Mutating a helical minibinder against a bacterial NTP pyrophosphohydrolase

A tyrosine on a surface loop marks one end of the binding site on this bacterial NTP pyrophosphohydrolase. The loop runs on into a helix bearing both isoleucines and glutamates, so the site offers exposed backbone, hydrophobic surface and negative charge. All structures and effects on binding described here come from computation, and none has been measured.

The target sequence is: MEENYIKRIRSLVGNEYIMVNATAVVIVNDSGEVLLEKRSDNNLWGLPGGLMELNETIKEAAIREVKEETNLDVCLTRFIGVFSNPFMRWKELDYAKVFTFAFTAKVIGGELKINDHESLEMKYFAYEELPPLHSIDTIEIIEQYYNFNKIMIEGEIYDG

The 64-residue binder starts as: MEALMRQLDSIIRDEEELKRRIKAFMHMTSGEARKKERVMLRLRAQKIEYEAKDWFERLLKALQ

Predicted structure:
């Protein structure tokens, strides 16, 4: 599905270096395994998520993106932190700094299925079985989920 | 160019930390803790690879 906000911004500024906001969700099963999706553009694994639209809250965007990509209904359970990726290249994001708000979630409904063409496969992984991940922010989010119990900001633990 | 130098400094710090963790890993004997550390090392190495690739591409663009 095409991003309405980002398409509009690109029509105004072209390929200028811009900042955008996104969400990512660590969906866990009862065994503590994390749902990942294999990306069609690079065959590497990432978290469900995507760009925010103007007419939604951060938490609404996270829930919407999960539903759109996986068909799962989720309840967000914990805020992981804020992560940035200054070199994200994706479709209409030729050159953008992406700030990602990351959450954990539990499934409350729906049935897992691939809902778009950006995903080749979806699977739950235990930590010891994690596949190669596609981006710095995905790595940092996963690292926080498994190894820390504090909010992380751009790769650093926030003690405040 | 200042931003490129800051990015490079960050990559160097990540490499130094990875080296320290590898040295510690070589002395670990716990089965479960060692298994988790191995995954951590792989992820951190992968992160450095991505940081370095981005830095190199940005450097080449700035040199044009």
């Amino acid at each position: 599905m095409e991003e309405n906000y980002i398409k509009r911004i690109r029509s105004l500024v072209g390929n200028e270096y811009i900042m955008v906001n996104a969400t990512a969700v660590v969906i866990v099963n009862d065994s503590g395994e994390v749902l990942l999706e294999k990306r069609s553009d690079n065959n590497l694994w990432g978290l469900p998520g995507g760009l925010m639209e103007l007419n939604e809250t951060i938490k609404e965007a996270a829930i919407r993106e999960v539903k759109e990509e996986t068909n799962l209904d989720v309840c967000l359970t914990r805020f992981i932190g804020v992560f940035s990726n200054p070199f994200m290249r994706w479709k209409e994001l030729d050159y953008a700094k992406v700030f990602t708000f990351a959450f954990t979630a539990k499934v409350i409904g729906g049935e897992l299925k691939i809902n778009d063409h950006e995903s080749l496969e979806m699977k739950y992984f235990a930590y010891e079985e994690l596949p190669p991940l596609h981006s710095i922010d995905t790595i940092e989010i996963i690292e926080q989920y498994y190894n820390f119990n504090k909010i992380m900001i751009e790769g650093e633990i926030y003690d405040g | 160019m200042e931003a490129l130098m800051r990015q490079l400094d960050s990559i160097i710090r990540d490499e130094e930390e990875l080296k320290r963790r590898i040295k510690a890993f070589m002395h670990m004997t716990s089965g479960e803790a060692r298994k988790k550390e191995r995954v951590m090392l792989r992820l951190r190495a992968q992160k450095i690879e991505y940081e370095a690739k981005d830095w190199f591409e940005r450097l080449l663009k700035a040199l044009q």

This is the first lead, and it meets the target with its second helix. All mutations are in the binder, and the residues they contact belong to the target.

The first mutant combines K36R and Y50F. Lys36 packs on the target's Tyr127 and hydrogen bonds to it through its own backbone, while Tyr50 bonds to the Leu133 backbone and lies against His134, Ser135, Ile136 and Ile139. The pair is predicted to be neutral. Arg36 trades its hydrogen bond for a salt bridge with Glu128, and Phe50, lacking a hydroxyl, keeps only the packing. Gains and losses may cancel, and the lead is unchanged.

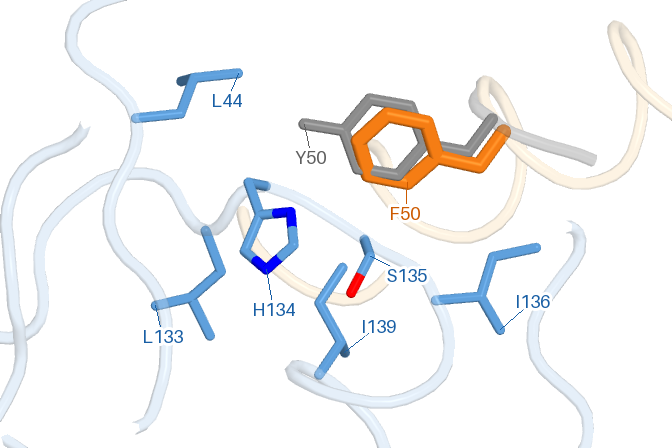
Y50F beside the target's Leu133, His134, Ile136 and Ile139, with the old side chain gray, the new one orange and target residues blue. Dashes in these pictures mark polar contacts in a single prediction; only those that persist from model to model count as bonds in the text.

K36H comes next, with V39A, which trims a valine resting on Tyr127, Glu128 and Leu130. This mutant is a poorer predicted binder and cannot be placed reliably on the target. Alanine would cover less of the loop and histidine has less reach than lysine, so either could be responsible.

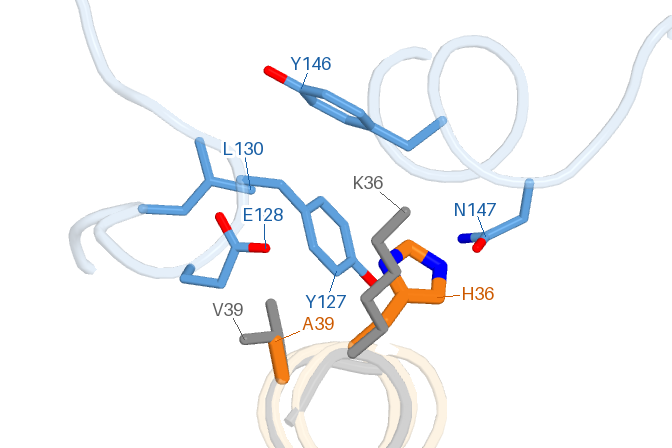
V39A and K36H laid onto the earlier pose, near the target's Tyr127, Glu128 and Leu130.

K36Y puts another ring beside Tyr127, and K47E replaces a lysine that lies across Ile136 and Ile139 and pairs with Glu140. The predicted effect is strongly negative, leaving no dependable pose. Charge repulsion is a plausible cause, since Glu47 would face a carboxylate, although Tyr36 may contribute.

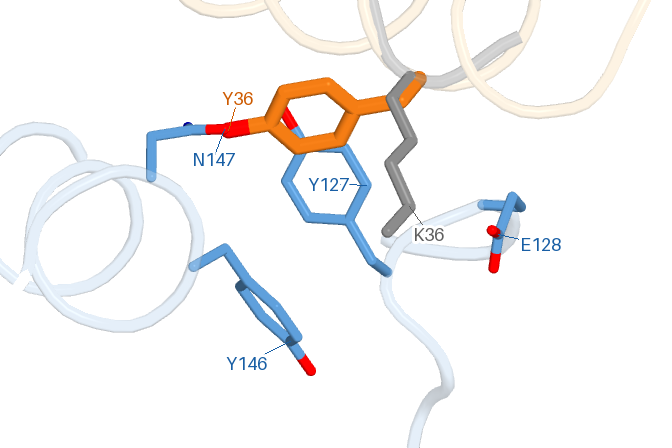
K36Y laid onto the earlier pose, near the target's Tyr127 and Glu128.

The binder's Leu43 packs on Leu133, and its Arg44 forms a salt bridge with Glu143. Mutating them together, as L43I and R44A, is expected to reduce affinity. The binding mode becomes uncertain, but alanine cannot sustain the ion pair, and isoleucine branches nearer the backbone than leucine, which may alter the fit.

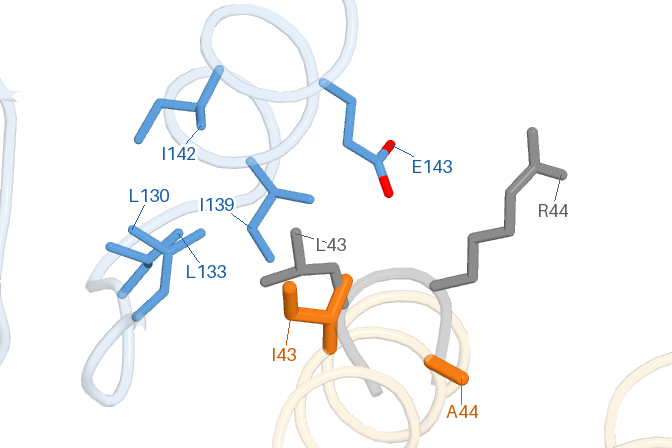
L43I and R44A with the target's Leu133, Ile139 and Glu143.

Another mutant joins K36R, beside Tyr127, to L43F, beside Leu133, and R58K, where the arginine only grazes Pro86. It underperforms in silico and has no well-defined pose. Because Arg36 was tolerated earlier and Arg58 is peripheral, a poor fit of the bulky phenylalanine is a reasonable guess.

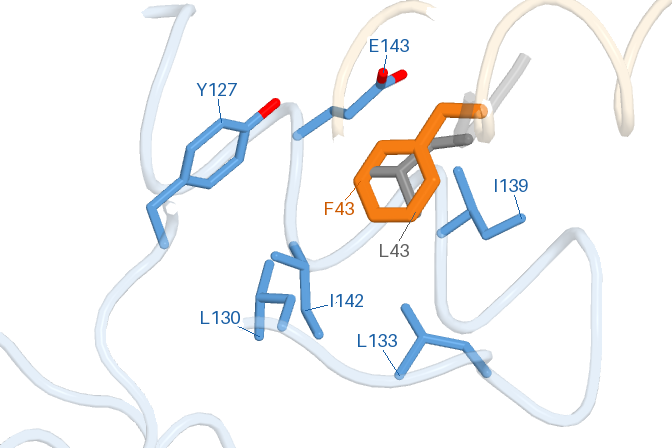
L43F among the target's Leu130, Leu133, Ile139 and Ile142.

K36R, again at the Tyr127 contact, is now combined with G31S and D54N. Gly31 has no consistent partner, and Asp54 rests on Phe87. The mutant is a much better predicted binder and becomes the current lead. Arg36 pairs with Glu128, the binder's Lys35 also reaches that glutamate, Asn54 packs on Pro86, and Ser31 makes no lasting contact. Removing an acid may suit this acidic site, but no single mutation can be credited, especially as Arg36 has brought no gain in other company.

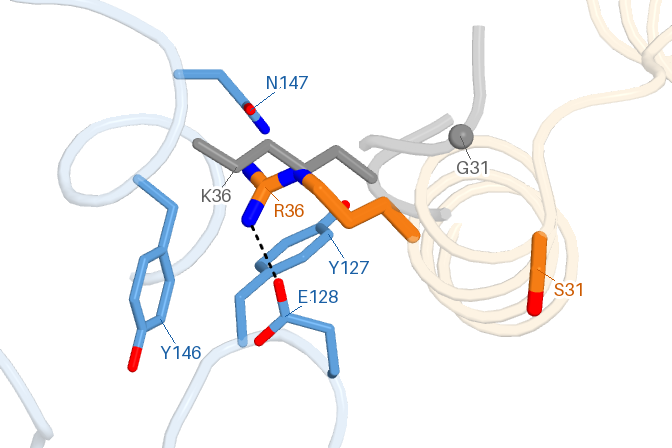
K36R and G31S, shown with the target's Tyr127 and Glu128.

In the current lead, Lys35 touches Glu128 and pairs with Glu129, Val39 sits on the Tyr127 loop, and Arg44 pairs with Glu143. The combination K35L, V39I and R44K is predicted to be strongly deleterious. No trustworthy complex emerges. Leucine forfeits a salt bridge, and even the two conservative mutations change bulk or reach in ways that could matter.

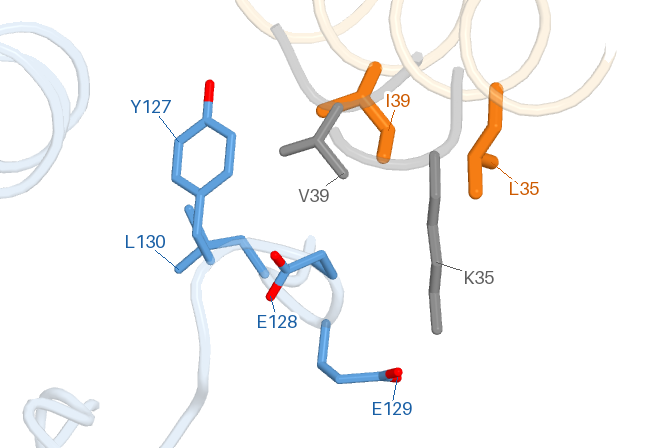
V39I and K35L laid onto the earlier pose, near the target's Tyr127, Glu128, Glu129 and Leu130.

R42A removes a side chain that hydrogen bonds to the Leu130 backbone, while E57Q and R58E alter two residues lying on Phe87. Together they are expected to reduce affinity sharply, and the binder's placement is unresolved. Losing the arginine's hold on the loop is one likely factor, though the changes in charge cannot be excluded.

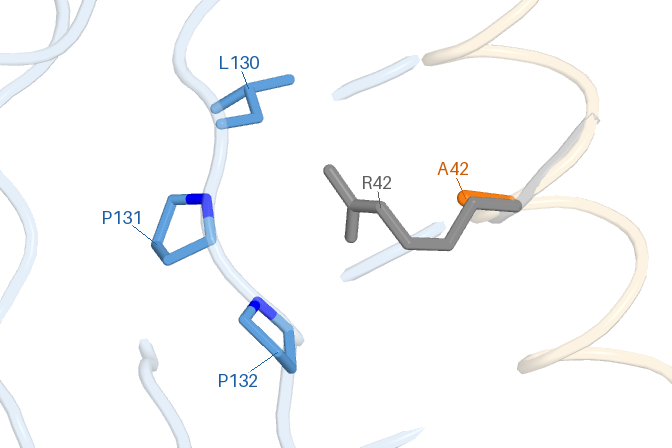
R42A laid onto the earlier pose, beside the target's Leu130, Pro131 and Pro132.

K47H replaces the lysine spanning Ile136, Ile139 and Glu140, and E49K reverses a charge with no regular target contact. This mutant outperforms the current lead in silico and takes its place. The binder shifts: His47 settles on Ser135 and Ile136, and Arg36 and Val39 leave Glu128. The first helix now engages, with Ala3 on Tyr95, Arg6 on Tyr17 and Gln7 on Phe87. The broader footprint probably outweighs the lost salt bridges, but either mutation could drive the shift.

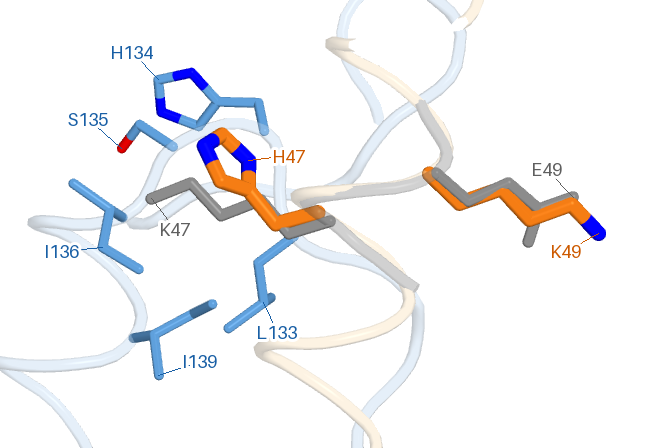
K47H and E49K with the target's His134, Ser135 and Ile136, the old binder laid onto the new pose.

K53G removes a side chain with no steady partner, and N54D restores the acid at a position that now just brushes Arg89. The predicted effect is neutral, so neither is kept. Asp54 gains a salt bridge with Arg89 as the binder's Glu51 loses one, suggesting a simple exchange of partners.

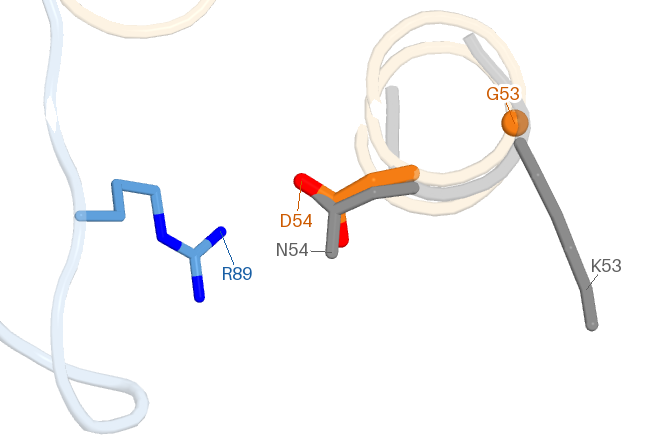
N54D and K53G, shown with the target's Arg89.

The next mutant carries V39F, R44K and H47I. Val39 touches Tyr127, and His47 touches Ser135 and Ile136. In the shifted pose, Arg44 crosses Ile136 and Ile139 and pairs with both Glu140 and Glu143. The mutant is a far poorer predicted binder, with no convincing pose. Lysine may bridge two carboxylates less well than arginine, and the other mutations substantially reshape packing surfaces.

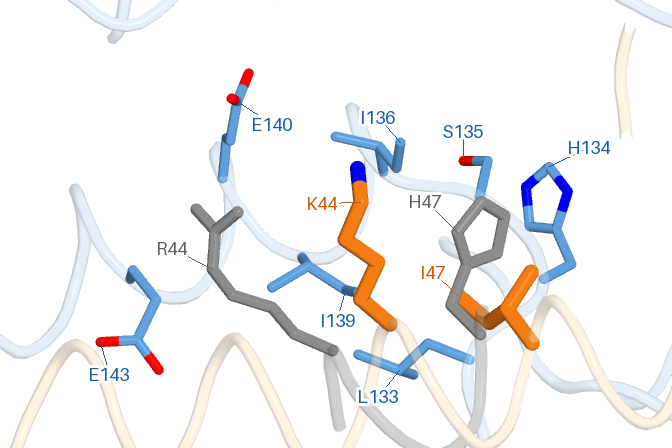
H47I and R44K near the target's Ser135, Ile136, Glu140 and Glu143.

R6N, R42K and Y50L alter three separate contacts: Arg6 on Tyr17, Phe87 and Tyr95, Arg42 on the Leu130 backbone, and Tyr50, now on the target's Leu44. Affinity is expected to fall steeply. Asn6 and Lys42 hold no steady contacts, and Leu50 moves onto Ser135 and Ile136 as the pose shifts. New contacts form along the second helix, but they apparently cannot offset these losses and the departure of Ala3 and Gln7 from the target.

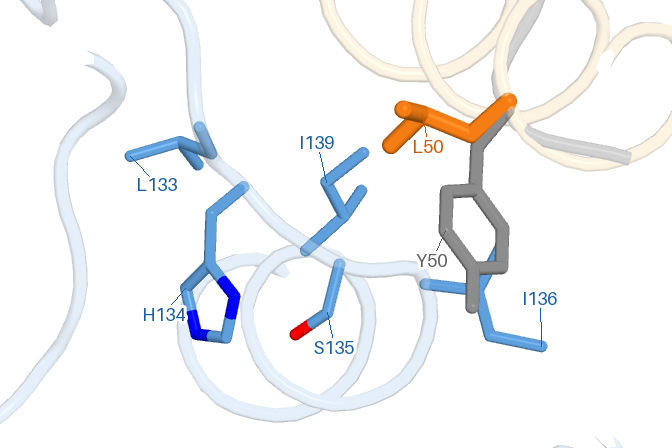
Y50L near the target's Ser135 and Ile136, the old binder laid onto the new pose.

Glu51 of the binder pairs with Arg89, while Arg58 packs on Glu92 and lies close to the like-charged Arg89. Introducing E51W and R58E is predicted to be neutral, and the current lead stands. Trp51 hydrogen bonds to the His134 backbone and Glu58 takes over the salt bridge, so the roles seem merely to be redistributed.

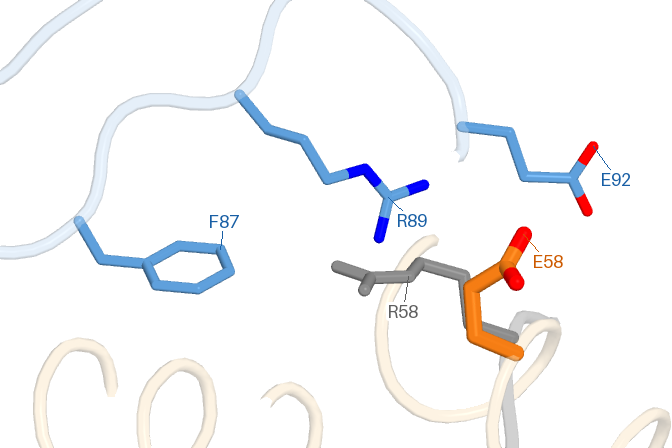
R58E with the target's Phe87, Arg89 and Glu92.

R6H shortens the residue lying on Tyr17, Phe87 and Tyr95, and N54S shrinks the one at the fringe of Arg89. Predicted binding is essentially unchanged, and both are set aside. His6 retains Tyr17 and Phe87, and Ser54 still only skims Arg89. The flat imidazole can evidently supply much of arginine's packing on these rings.

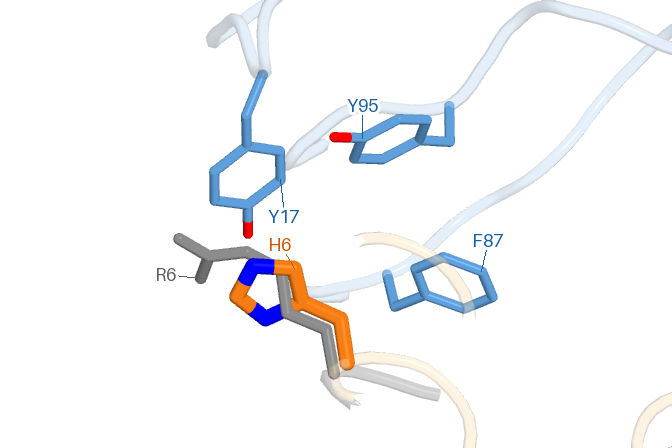
R6H against the target's Tyr17, Phe87 and Tyr95.

A3N enlarges the alanine on Tyr95, and H47Y enlarges the ring on Ser135 and Ile136. The pair is expected to enhance affinity, and this mutant becomes the current lead. Asn3 now reaches Phe87 as well, Tyr47 adds His134, and the binder's Asn54 packs on Arg89. Both new side chains cover more target surface, so either or both may account for the gain.

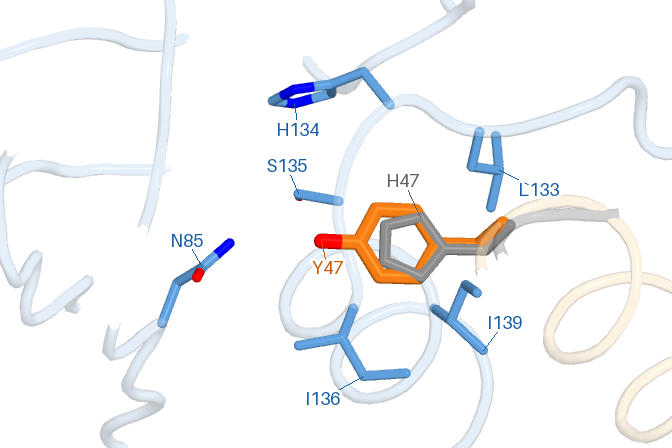
H47Y beside the target's His134, Ser135 and Ile136.

V39G strips the side chain from the valine on Tyr127, and N54H replaces the asparagine on Arg89. The mutant underperforms badly in silico. His54 gains a hydrogen bond to Arg89, but Gly39 loses contact, and three other binder residues give up interactions: Arg36 its bond to Tyr127, Leu43 its packing on Leu133, and Gln46 its packing on Pro132. Glycine, which also favors helices poorly, is the likelier cause.

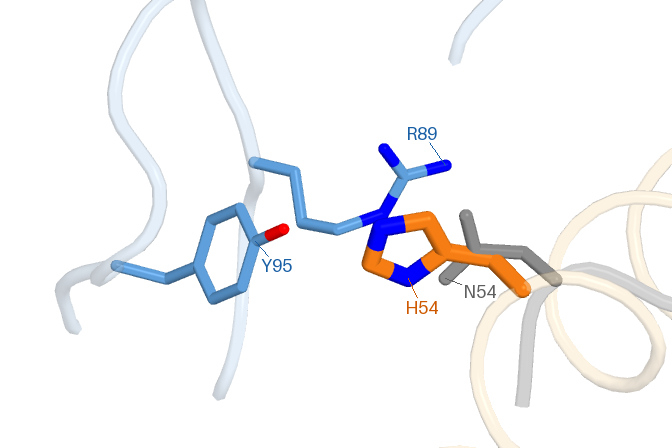
N54H with the target's Arg89 and Tyr95.

R36L replaces the arginine that packs on and bonds to Tyr127, and Y50S removes the ring on the target's Leu44. The predicted effect is large and negative, and no pose can be assigned with confidence. Serine probably leaves a gap, while leucine gives up length and charge beside an acidic loop.

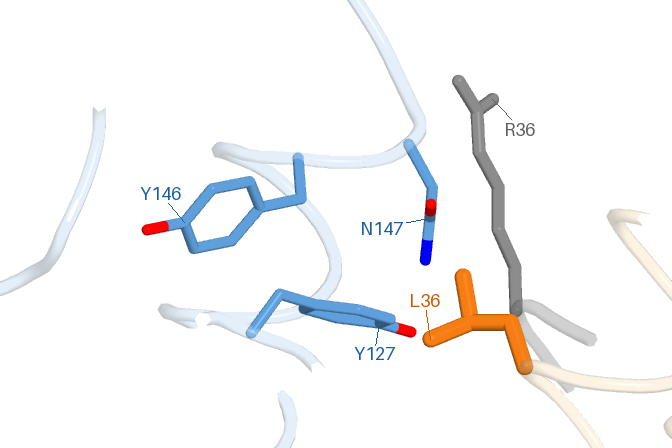
R36L laid onto the earlier pose, near the target's Tyr127, Tyr146 and Asn147.

The best design overall is the lead that acquired A3N and H47Y. It differs from the start by A3N, G31S, K36R, K47Y, E49K and D54N, and it is a much better predicted binder with a confidently modelled interface.

Its sequence is: MENLMRQLDSIIRDEEELKRRIKAFMHMTSSEARKRERVMLRLRAQYIKYEAKNWFERLLKALQ

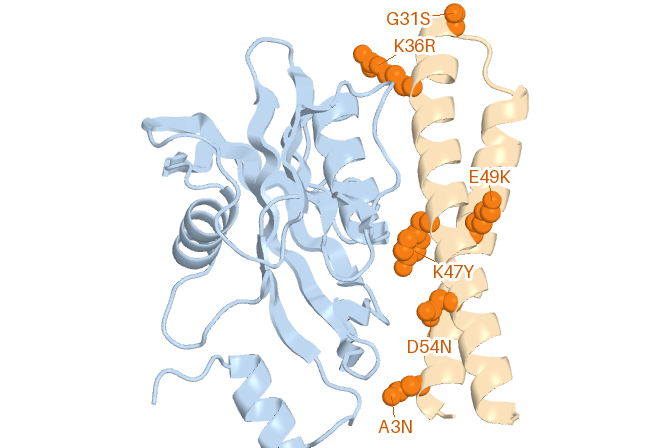
The final complex, with the target pale blue, the binder pale orange and side chains that differ from the start as orange spheres.

The predictions favor a binder that holds the target's Tyr127 loop and adjoining helix while also covering its aromatic patch. Along the loop, they favor a long basic residue at binder position 36, valine at 39 against Tyr127, arginine at 42 for the Leu130 backbone, and leucine at 43 against Leu130, Leu133 and Ile139. Arginine at 44 suits the isoleucines and glutamates of the helix. Rings are favored at 47, over His134 to Ile136, and at 50, against the target's Leu44. On the first helix, Asn3, Gln7 and arginine or histidine at 6 cover Tyr17, Phe87 and Tyr95.

Positions 51, 54 and 58, around the target's Arg89, are more permissive, and exchanging salt bridges there brings no predicted gain. The changes to avoid are an acid at 47, a small or aliphatic residue at 50, and replacements at 39, 42, 43 or 44, even conservative ones. Each was seen only alongside other mutations, so these cautions are inferences from the pattern of predictions.